The target is a bacterial DUF305 domain-containing protein.

Target sequence: MANAKQIANAVAGSYGKDAGDGLLKLLAGHWGAVKALTDSAKSKSVAGEDKAMNDLGMNAGAIAKFLAGANPNWKESDLDSALLMHGGDHRKQVDLMMSRAPKGEQGAAWTEMQHHMDMIADALADGIAKQFPDKAN

Starting antibody Fv, numbered sequentially along each chain: VH: EVQLEESGPELVRPGTSVKISCKASGYSISIDPMGWVKQRPGHGFEWIGDILIVFGKITNNEKFRGKAILTADTSSSTAYMQLSSLTSEDSAVYFCARPGYNIQGFEYWGQGTSVTVSS VL: DIVLTQAAFSNPVTLGASASISCRSSKSALYNDYIEPLYWYLQKPGQSPQLLIYQASYRHSGAPDRFSGSGSGTDFTLRISRVEAEDVGVYYCAQVYGKTLTFGGGTKLEIK

Predicted complex (target, then binder):
């Protein structure tokens, strides 16, 4: 639900403009890889899909490293795992769309992806609360 | 374009320290990690570590912990590496390098800084 | 710790011939079932390294199309079709495992 600009603005509010700008650049890379994945699936390019998934995974590592550098309560390994799981959610959604899977199956995959996004958002919120304890409540 | 310009060659005495700089140009912010790599003749390349300049966060190769100190100045887009307690084994060419869109590999490399530790 | 082993050429390579350079890793770094963090670099005489291949098989935009990479797990190959004089230098593989970047010992390409 949150777009890249909203997330980057929240980071800029807590960690300064340079941090927000950095995260925005990394999130732009994430959406660029998702777009490449979708475009490759539409053109039925298996090689293009594989490259997009590799780019998405490398970008997930960059985001995890960046965020873990900002807040010691954001563990790089946890963020990396969560972001890679989110990347897999994108692949699953694209595959179900291209195969024209039943709407129920597409809806279940959407719900699972939203759950993974909530886990990521909770981890970020928890780290902010630990670093700025007067905002925990 | 991204360009990485390192400081000039150093001739130094054993037991002293040296500080190498790497200035990035071609973008206005140092938000990607800056890595450092050592090359000795006959020994190939060794990764020293990297620094995430915007936060000052360092990841070191364990082999170089205590030898290499990584710092940065975001206002000048310059990364630094200080080598301490120099010995002849520290004589090498040192490269700064940055990832492009693939941060696990180095796409951009400086020209190298030769450090010679006198005997 | 990762060790990357690169074989040397037995003899200088003939201009215009194909060449293959091997890189064997002591440990697979395949990450999340699809990320193969293996890179190939060329260092020409007197120059900084240049990236040729990323992710084992993807050619960098600055690399001539006669370069190709292949392999997975622990065994990787850089192939050069139609070796040219400008290909002289030392070829290095590099692999990321965890947060550590490791380089191979290099393979020198000479033309005769």
């Amino acid at each position: 639900m949150a777009n890249a600009k909203q997330i980057a603005n929240a980071v800029a509010g807590s960690y300064g403009k340079d941090a927000g700008d950095g995260l925005l650049k990394l999130l732009a890379g994430h959406w660029g890889a998702v777009k490449a994945l979708t475009d490759s699936a539409k053109s039925k390019s298996v090689a293009g899909e594989d490259k997009a998934m590799n780019d998405l995974g490398m970008n997930a590592g960059a985001i995890a490293k960046f965020l873990a550098g900002a807040n010691p309560n954001w563990k790089e390994s946890d963020l990396d795992s969560a972001l890679l799981m989110h990347g897999g959610d994108h692949r699953k959604q694209v595959d179900l769309m291209m195969s024209r899977a039943p709407k129920g199956e597409q809806g279940a995959a959407w719900t699972e992806m939203q759950h993974h996004m909530d886990m990521i958002a909770d981890a970020l919120a928890d780290g902010i609360a630990k670093q700025f304890p007067d905002k925990a409540n | 374009e991204v360009q990485l310009e390192e400081s000039g060659p150093e001739l130094v005495r054993p037991g002293t320290s040296v500080k190498i700089s790497c200035k990035a140009s071609g973008y206005s912010i140092s938000i990607d990690p800056m890595g450092w790599v050592k090359q000795r003749p006959g020994h190939g390349f060794e990764w020293i570590g990297d620094i995430l300049i915007v936060f000052g966060k360092i990841t070191n190769n364990e082999k170089f912990r205590g030898k290499a100190i990584l710092t940065a100045d975001t206002s000048s887009s310059t990364a630094y590496m200080q080598l301490s307690s120099l010995t002849s084994e520290d004589s090498a060419v040192y490269f700064c390098a940055r990832p492009g869109y693939n941060i696990q590999g180095f796409e951009y490399w400086g020209q190298g800084t030769s450090v010679t530790v006198s005997s | 710790d990762i060790v990357l082993t690169q074989a040397a050429f037995s003899n200088p390579v003939t201009l215009g011939a194909s060449a293959s350079i091997s890189c064997r890793s002591s440990k697979s770094a395949l990450y999340n079932d699809y990320i193969e963090p293996l890179y190939w670099y060329l260092q020409k005489p007197g120059q900084s390294p240049q990236l040729l291949i990323y992710q084992a098989s993807y050619r960098h935009s600055g690399a001539p199309d006669r370069f190709s990479g292949s392999g997975s797990g622990t065994d990787f190959t850089l192939r050069i079709s139609r070796v040219e004089a400008e290909d002289v230098g030392v070829y290095y593989c590099a692999q990321v495992y965890g947060k550590t970047l490791t380089f191979g010992g290099g393979t020198k390409l000479e033309i005769k």

All structures and binding outcomes here are predictions from modelled interfaces, not measurements.

## Mutant 1: heavy-chain 33 and light-chain 100

With heavy-chain P33S and light-chain T100P, the antibody is predicted to bind more loosely than the starting design, our first reference. The mutations remove a rigid proline from CDR-H1 and add one to CDR-L3. Neither design settles into a reliable binding position, so contacts cannot explain the difference. The reference stays.

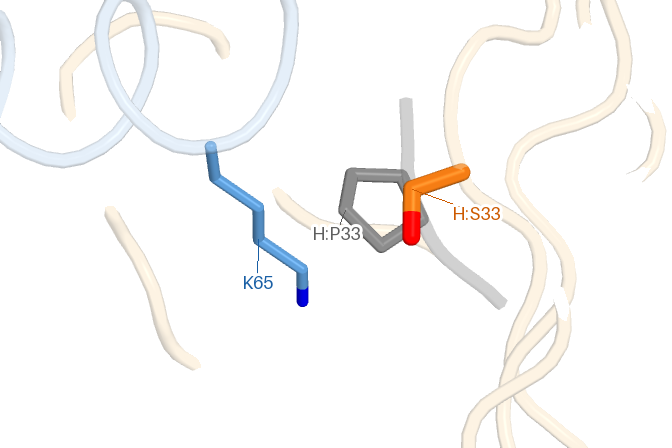
Heavy-chain P33S near target Lys65, with the old side chain in gray, the new one in orange and the target in blue. Dashes in these pictures mark polar contacts in a single prediction; the text goes by what most predictions agree on, which may be fewer bonds.

## Mutant 2: heavy-chain 106 and light-chain 31

Should the antibody carry heavy-chain F106L and light-chain Y31K, its predicted affinity rises sharply. A well-defined complex appears, in which Lys31 of CDR-L1 forms a salt bridge with target Asp80. Leu106 in CDR-H3 makes no lasting contact with the target. The charge pair is the more visible explanation, but Leu106 could help by shaping its loop. This mutant becomes the reference.

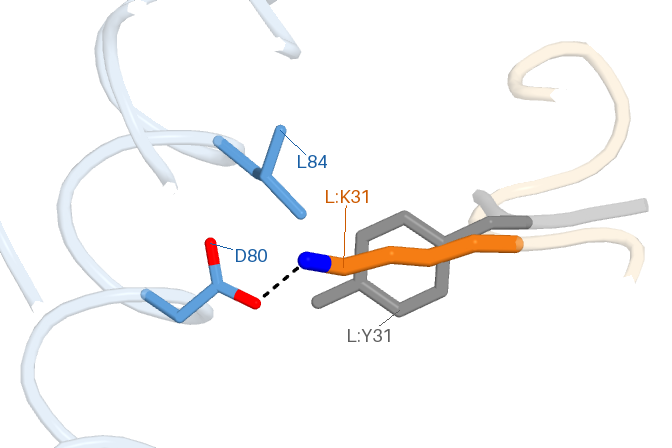
Light-chain Y31K beside target Asp80 and Leu84.

## Mutant 3: heavy-chain 52 and light-chain 34

Heavy-chain L52P with light-chain Y34S leaves predicted affinity far below the reference. Leu52 in CDR-H2 rests against target Phe66, and Tyr34 in CDR-L1 against target Met53 and Asn54. The mutant has no dependable placement on the target. Both replacements offer less surface to bury, and proline may also distort its loop. Neither is kept.

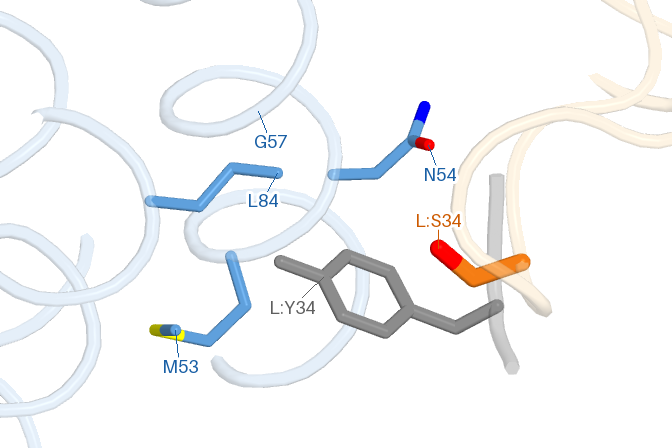
Light-chain Y34S with target Met53, Asn54, Gly57 and Leu84.

## Mutant 4: heavy-chain 103 and light-chain 31

Heavy-chain I103T plus light-chain K31N earns a much lower affinity prediction. In the reference, Ile103 in CDR-H3 only grazes target Met58, while Lys31 pairs with target Asp80. The mutant's binding position is uncertain. Short, neutral asparagine cannot make a salt bridge, which is a plausible cause, though I103T may contribute. The reference stands.

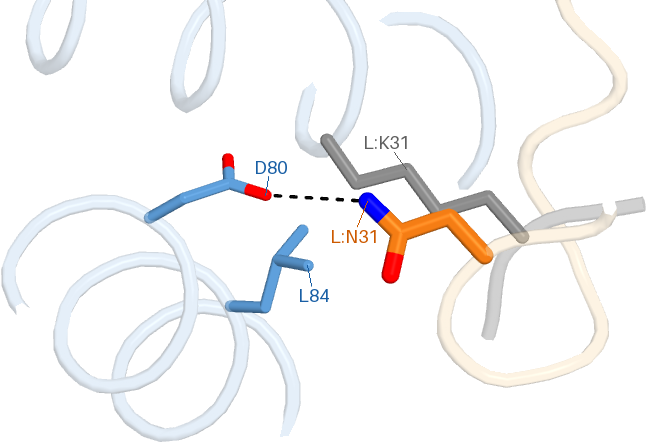
Light-chain K31N near target Asp80 and Leu84.

## Mutant 5: light-chain 34 and 58

For predicted binding, light-chain Y34F and Y58I together are very harmful. Tyr34 lies against target Met53 and Asn54, and Tyr58 in CDR-L2 against target Lys51 and Asn54. Phenylalanine keeps the ring without its hydroxyl, while isoleucine gives up both. No convincing complex remains, so we cannot tell which loss matters more. Both tyrosines stay.

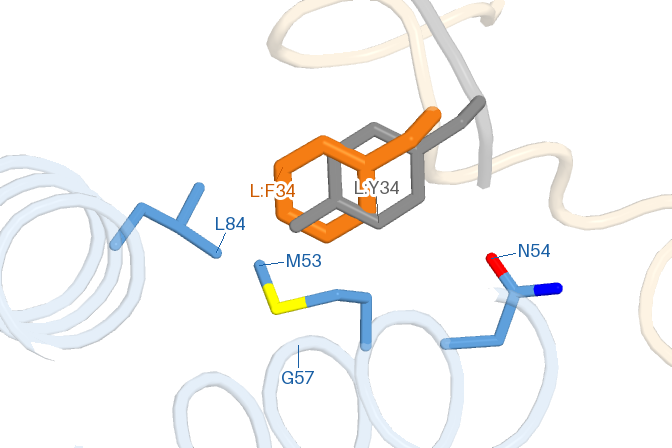
Light-chain Y34F with target Met53, Asn54, Gly57 and Leu84.

## Mutant 6: light-chain 34 and 58, another pairing

Versus the reference, light-chain Y34N with Y58E is predicted to bind far worse. The same tyrosines now give way to polar side chains, and again the antibody cannot be placed reliably. Since both greasy and polar pairs fare poorly, this patch around target Asn54 may need tyrosine's mix of flat surface and polarity at one position or both. The pair is dropped.

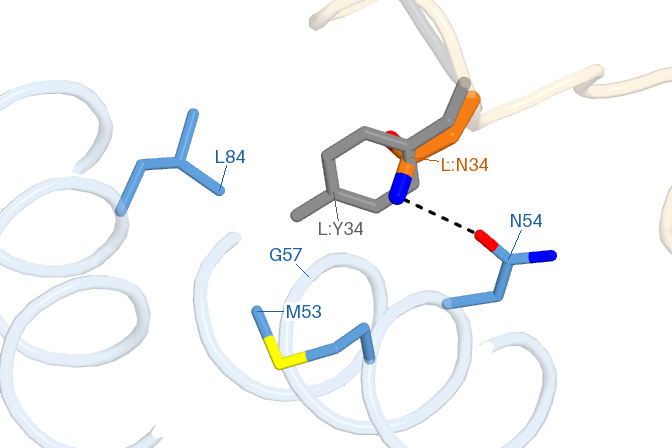
Light-chain Y34N with target Met53, Asn54, Gly57 and Leu84.

## Mutant 7: heavy-chain 31 and 55

Once heavy-chain I31L and F55L are adopted, the antibody is expected to bind much more loosely. Ile31 in CDR-H1 touches target Gly22, Lys25 and Phe66. Phe55 in CDR-H2 spreads across target Tyr15, Ala19, Phe66, Gly69 and Ala70. The leucines preserve hydrophobicity, yet the modelled binding position becomes unreliable, suggesting that shape matters here too. The reference is unchanged.

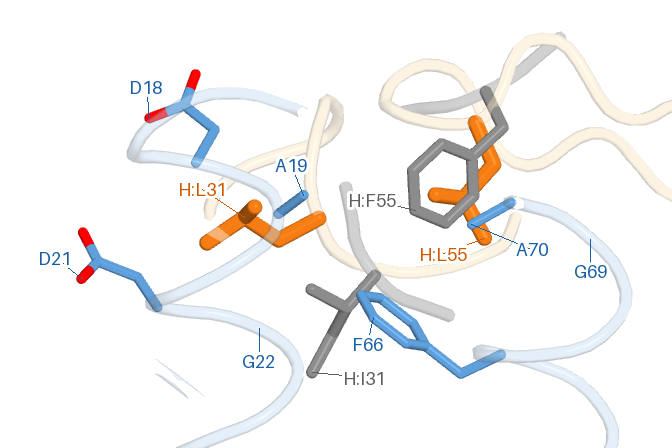
Heavy-chain F55L and I31L among target Ala19, Gly22, Phe66, Gly69 and Ala70.

## Mutant 8: heavy-chain 57 and light-chain 58

If the antibody carries heavy-chain K57N and light-chain Y58E, its computed affinity falls steeply. Lys57 in CDR-H2 leans on target Gly69, and Tyr58 covers target Lys51 and Asn54. Glutamate might seem a natural partner for Lys51, but no well-defined complex forms. Losing the ring may cost more than the charge offers, although shortening Lys57 could also be responsible. Neither mutation goes forward.

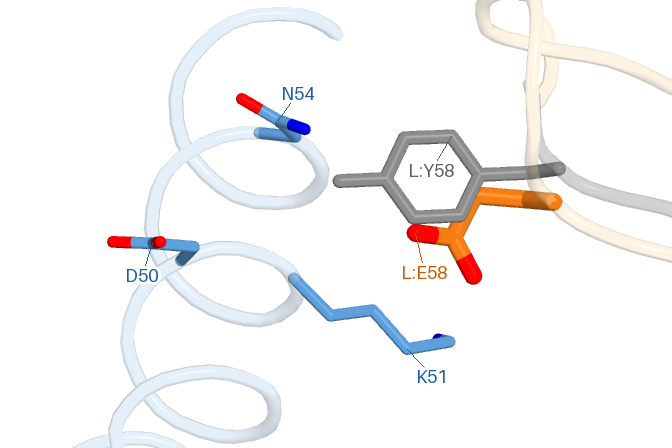
Light-chain Y58E near target Asp50, Lys51 and Asn54.

## Mutant 9: heavy-chain 54 and light-chain 31

Heavy-chain V54W with light-chain K31Y greatly diminishes predicted affinity. Val54 in CDR-H2 fits against target Asp18, Ala19 and Phe66, where tryptophan may be too bulky. K31Y restores the starting tyrosine and removes the charge that pairs with target Asp80. Either could explain why the mutant lacks a settled position. The reference holds.

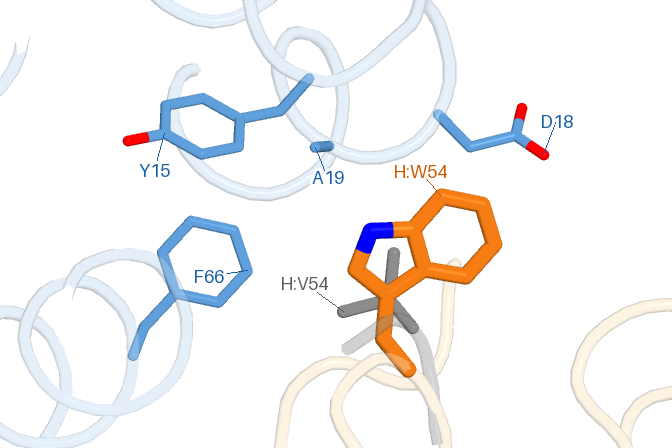
Heavy-chain V54W beside target Tyr15, Asp18, Ala19 and Phe66.

## Mutant 10: heavy-chain 30 and light-chain 35

The affinity prediction for heavy-chain S30T plus light-chain I35V goes up. Neither serine nor threonine at this CDR-H1 position holds a steady contact, and Val35 in CDR-L1 touches target Gly57 just as isoleucine does.

The visible change is next door. Light-chain Tyr34 trades its packing against target Asn54 for Gly57 and Leu84, and gains a hydrogen bond to the Leu84 backbone. A smaller neighbor may let the ring settle better, though the mutations are not tested separately. This mutant becomes the reference.

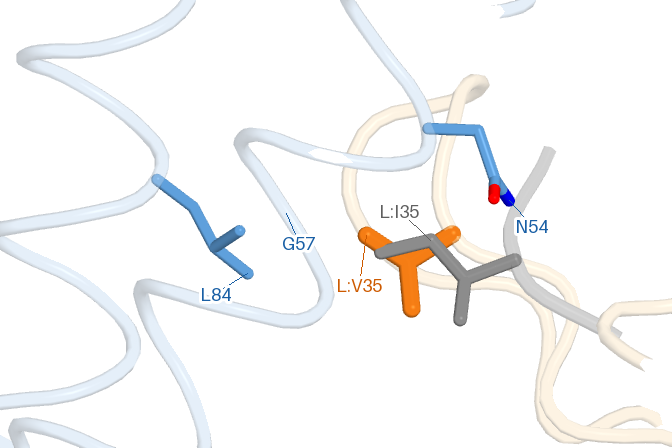
Light-chain I35V with target Asn54, Gly57 and Leu84.

## Mutant 11: heavy-chain 99 and 104

Heavy-chain P99D and Q104L, both in CDR-H3, together benefit predicted binding. Gln104 touches target Met58, whereas Leu104 also reaches Gly61 and Ala62, a nonpolar stretch of helix that should suit leucine. Position 99 has no steady contact before or after, so any effect there is probably indirect. Heavy-chain Tyr101 loses its packing and hydrogen bond with target Gly29, apparently an affordable price. Both mutations enter the reference.

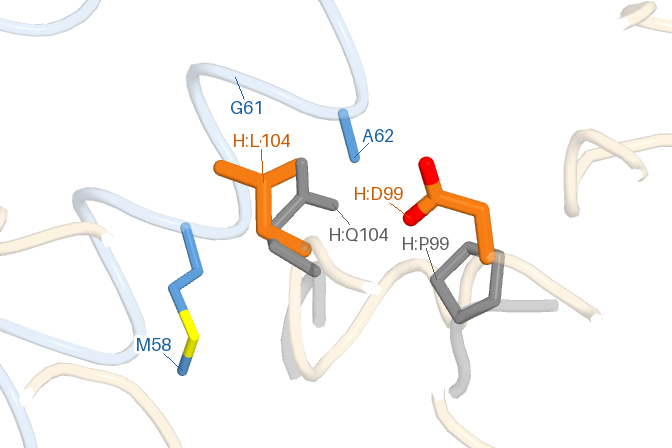
Heavy-chain Q104L and P99D with target Met58, Gly61 and Ala62.

## Mutant 12: heavy-chain 31 and light-chain 35

Versus the reference, heavy-chain I31T with light-chain V35L is predicted to bind about equally well. Thr31 keeps target Gly22 and Phe66 but lets go of Lys25 and Leu26. Leu35 adds target Asn54 to its Gly57 contact.

Light-chain Tyr34 shifts back toward Asn54, losing Gly57 and its bond to the Leu84 backbone, and heavy-chain Thr59 loses a hydrogen bond to target Lys65. The gains may offset the losses, but the contacts do not clearly explain the tie. The reference stays.

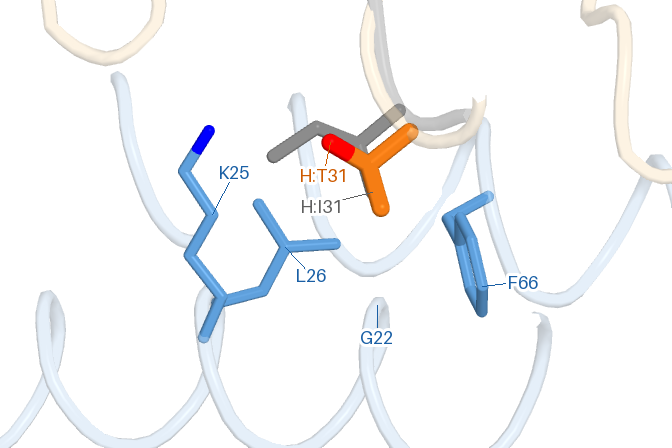
Heavy-chain I31T beside target Gly22, Lys25, Leu26 and Phe66.

## Mutant 13: light-chain 34 and 54

With light-chain Y34L and Y54I, the antibody is expected to bind more loosely. Tyr34 touches target Met53, Gly57 and Leu84, and hydrogen-bonds to Asn54 and the Leu84 backbone. Leucine keeps only Met53. Framework Tyr54 hydrogen-bonds to target Lys51 and rests on Met58, while isoleucine holds neither. The replacements probably lack the necessary reach and hydroxyl groups, and small heavy-chain gains do not compensate. Both tyrosines are retained.

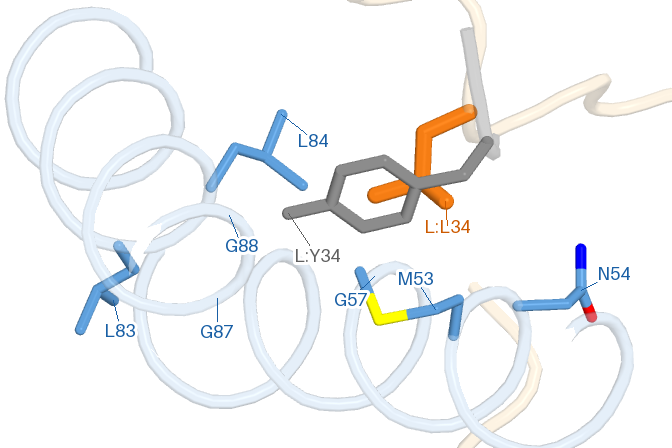
Light-chain Y34L among target Met53, Asn54, Gly57 and Leu84.

## Mutant 14: heavy-chain 57 and 104

Should the antibody carry heavy-chain K57L and L104F, its predicted affinity drops sharply. Leu57 preserves lysine's contact with target Gly69, but Phe104 keeps only Gly61, losing Met58 and Ala62. Light-chain Tyr54 and Gln55 also lose their hydrogen bonds to target Lys51 and Asn54, respectively. The larger ring may pry this region apart, though losing the charge of Lys57 could matter too. The reference stands.

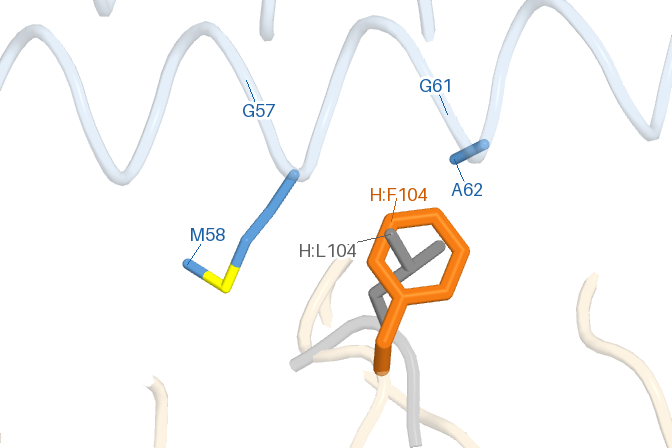
Heavy-chain L104F against target Gly57, Met58, Gly61 and Ala62.

## Mutant 15: heavy-chain 30 and light-chain 34

Heavy-chain T30D with light-chain Y34S lowers predicted affinity. Thr30 brushes target Asp18, Gly22 and Phe66, whereas Asp30 makes no steady contact and may be repelled by Asp18. Ser34 keeps the hydrogen bond from its own backbone to target Asn54, but loses everything the tyrosine side chain supplies. New bonds from heavy-chain Tyr101 to the backbone of target Lys25 and Gly29 seem insufficient to make up for it. Neither mutation is kept.

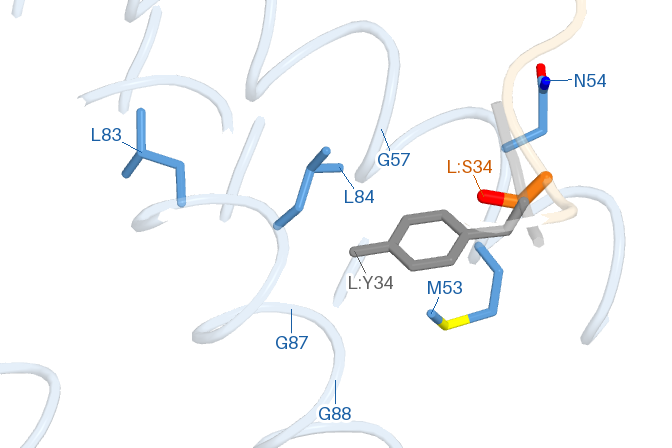
Light-chain Y34S among target Met53, Asn54, Gly57 and Leu84.

## Mutant 16: light-chain 31 and 58

Light-chain K31Y plus Y58K brings a much lower affinity prediction. Tyr31 touches and hydrogen-bonds to target Asp80, but gives up lysine's salt bridge and its contact with Leu84. Lys58 gains a salt bridge with target Asp55 while abandoning Lys51 and Asn54, and light-chain Tyr34 slips off target Gly57. Salt bridges are apparently not interchangeable, perhaps because the new one comes at the expense of close packing. The reference is unchanged.

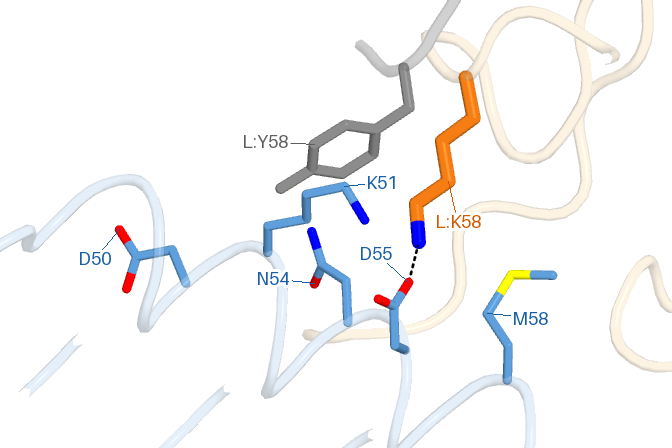
Light-chain Y58K near target Lys51, Asn54 and Asp55.

## Mutant 17: heavy-chain 58 and light-chain 100

For predicted binding, heavy-chain I58T with light-chain T100P is very harmful. Neither position, in CDR-H2 and CDR-L3 respectively, steadily touches the target before or after. Elsewhere, heavy-chain Ile31 loses target Lys25 and Leu26, and Thr59 loses target Lys65, which gains a salt bridge with heavy-chain Asp99. These shifts do not fully explain the drop. Altered loop shape is possible, especially as T100P also appears in the weaker mutant 1. The pair is dropped.

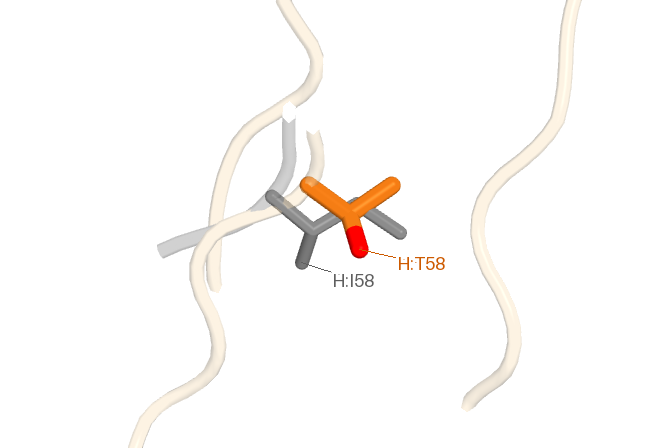
Heavy-chain I58T, with no target residue close enough to be drawn.

## The resulting antibody

The best design is mutant 11, predicted to bind far better than the start, with a confidently modelled interface. It carries heavy-chain S30T, P99D, Q104L and F106L, plus light-chain Y31K and I35V.

Final sequence: VH: EVQLEESGPELVRPGTSVKISCKASGYSITIDPMGWVKQRPGHGFEWIGDILIVFGKITNNEKFRGKAILTADTSSSTAYMQLSSLTSEDSAVYFCARDGYNILGLEYWGQGTSVTVSS VL: DIVLTQAAFSNPVTLGASASISCRSSKSALKNDYVEPLYWYLQKPGQSPQLLIYQASYRHSGAPDRFSGSGSGTDFTLRISRVEAEDVGVYYCAQVYGKTLTFGGGTKLEIK

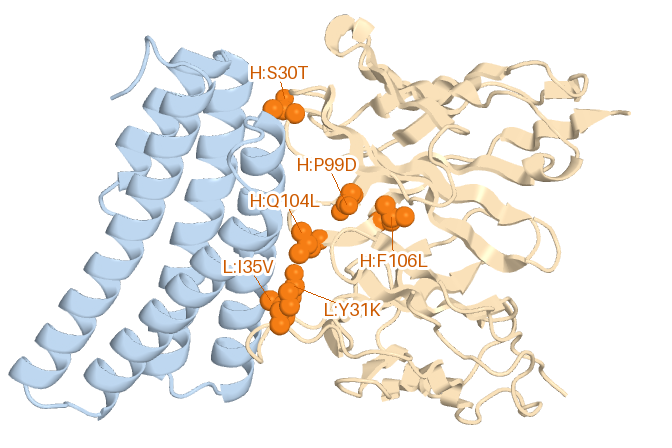
The whole final complex, with the target in pale blue, the antibody in pale orange and side chains that differ from the start as orange spheres.

## What this target wants

Because every mutant changes two positions, these preferences are inferences from pairs.

On the light chain, the predictions favor a long, positive Lys31 facing target Asp80. They also favor tyrosines at 34, 54 and 58, whose rings and polar groups suit the target's mixed surface of Lys51, Met53, Asn54, Gly57, Met58 and Leu84. Light-chain Gln55 adds a hydrogen bond to Asn54, and a compact Val35 appears to leave room for Tyr34.

On the heavy chain, the predictions favor well-fitted hydrophobic side chains: Ile31, Leu52 and Phe55 around target Phe66, and Leu104 over target Met58, Gly61 and Ala62. Threonine is tolerated at heavy-chain 31, at least alongside light-chain V35L. Target Lys65 is met by a salt bridge from heavy-chain Asp50 and a hydrogen bond from Thr59.

The predictions discourage removing the charge at light-chain 31, replacing the interface tyrosines, putting bulky rings at heavy-chain 54 or 104, and introducing proline at heavy-chain 52 or light-chain 100.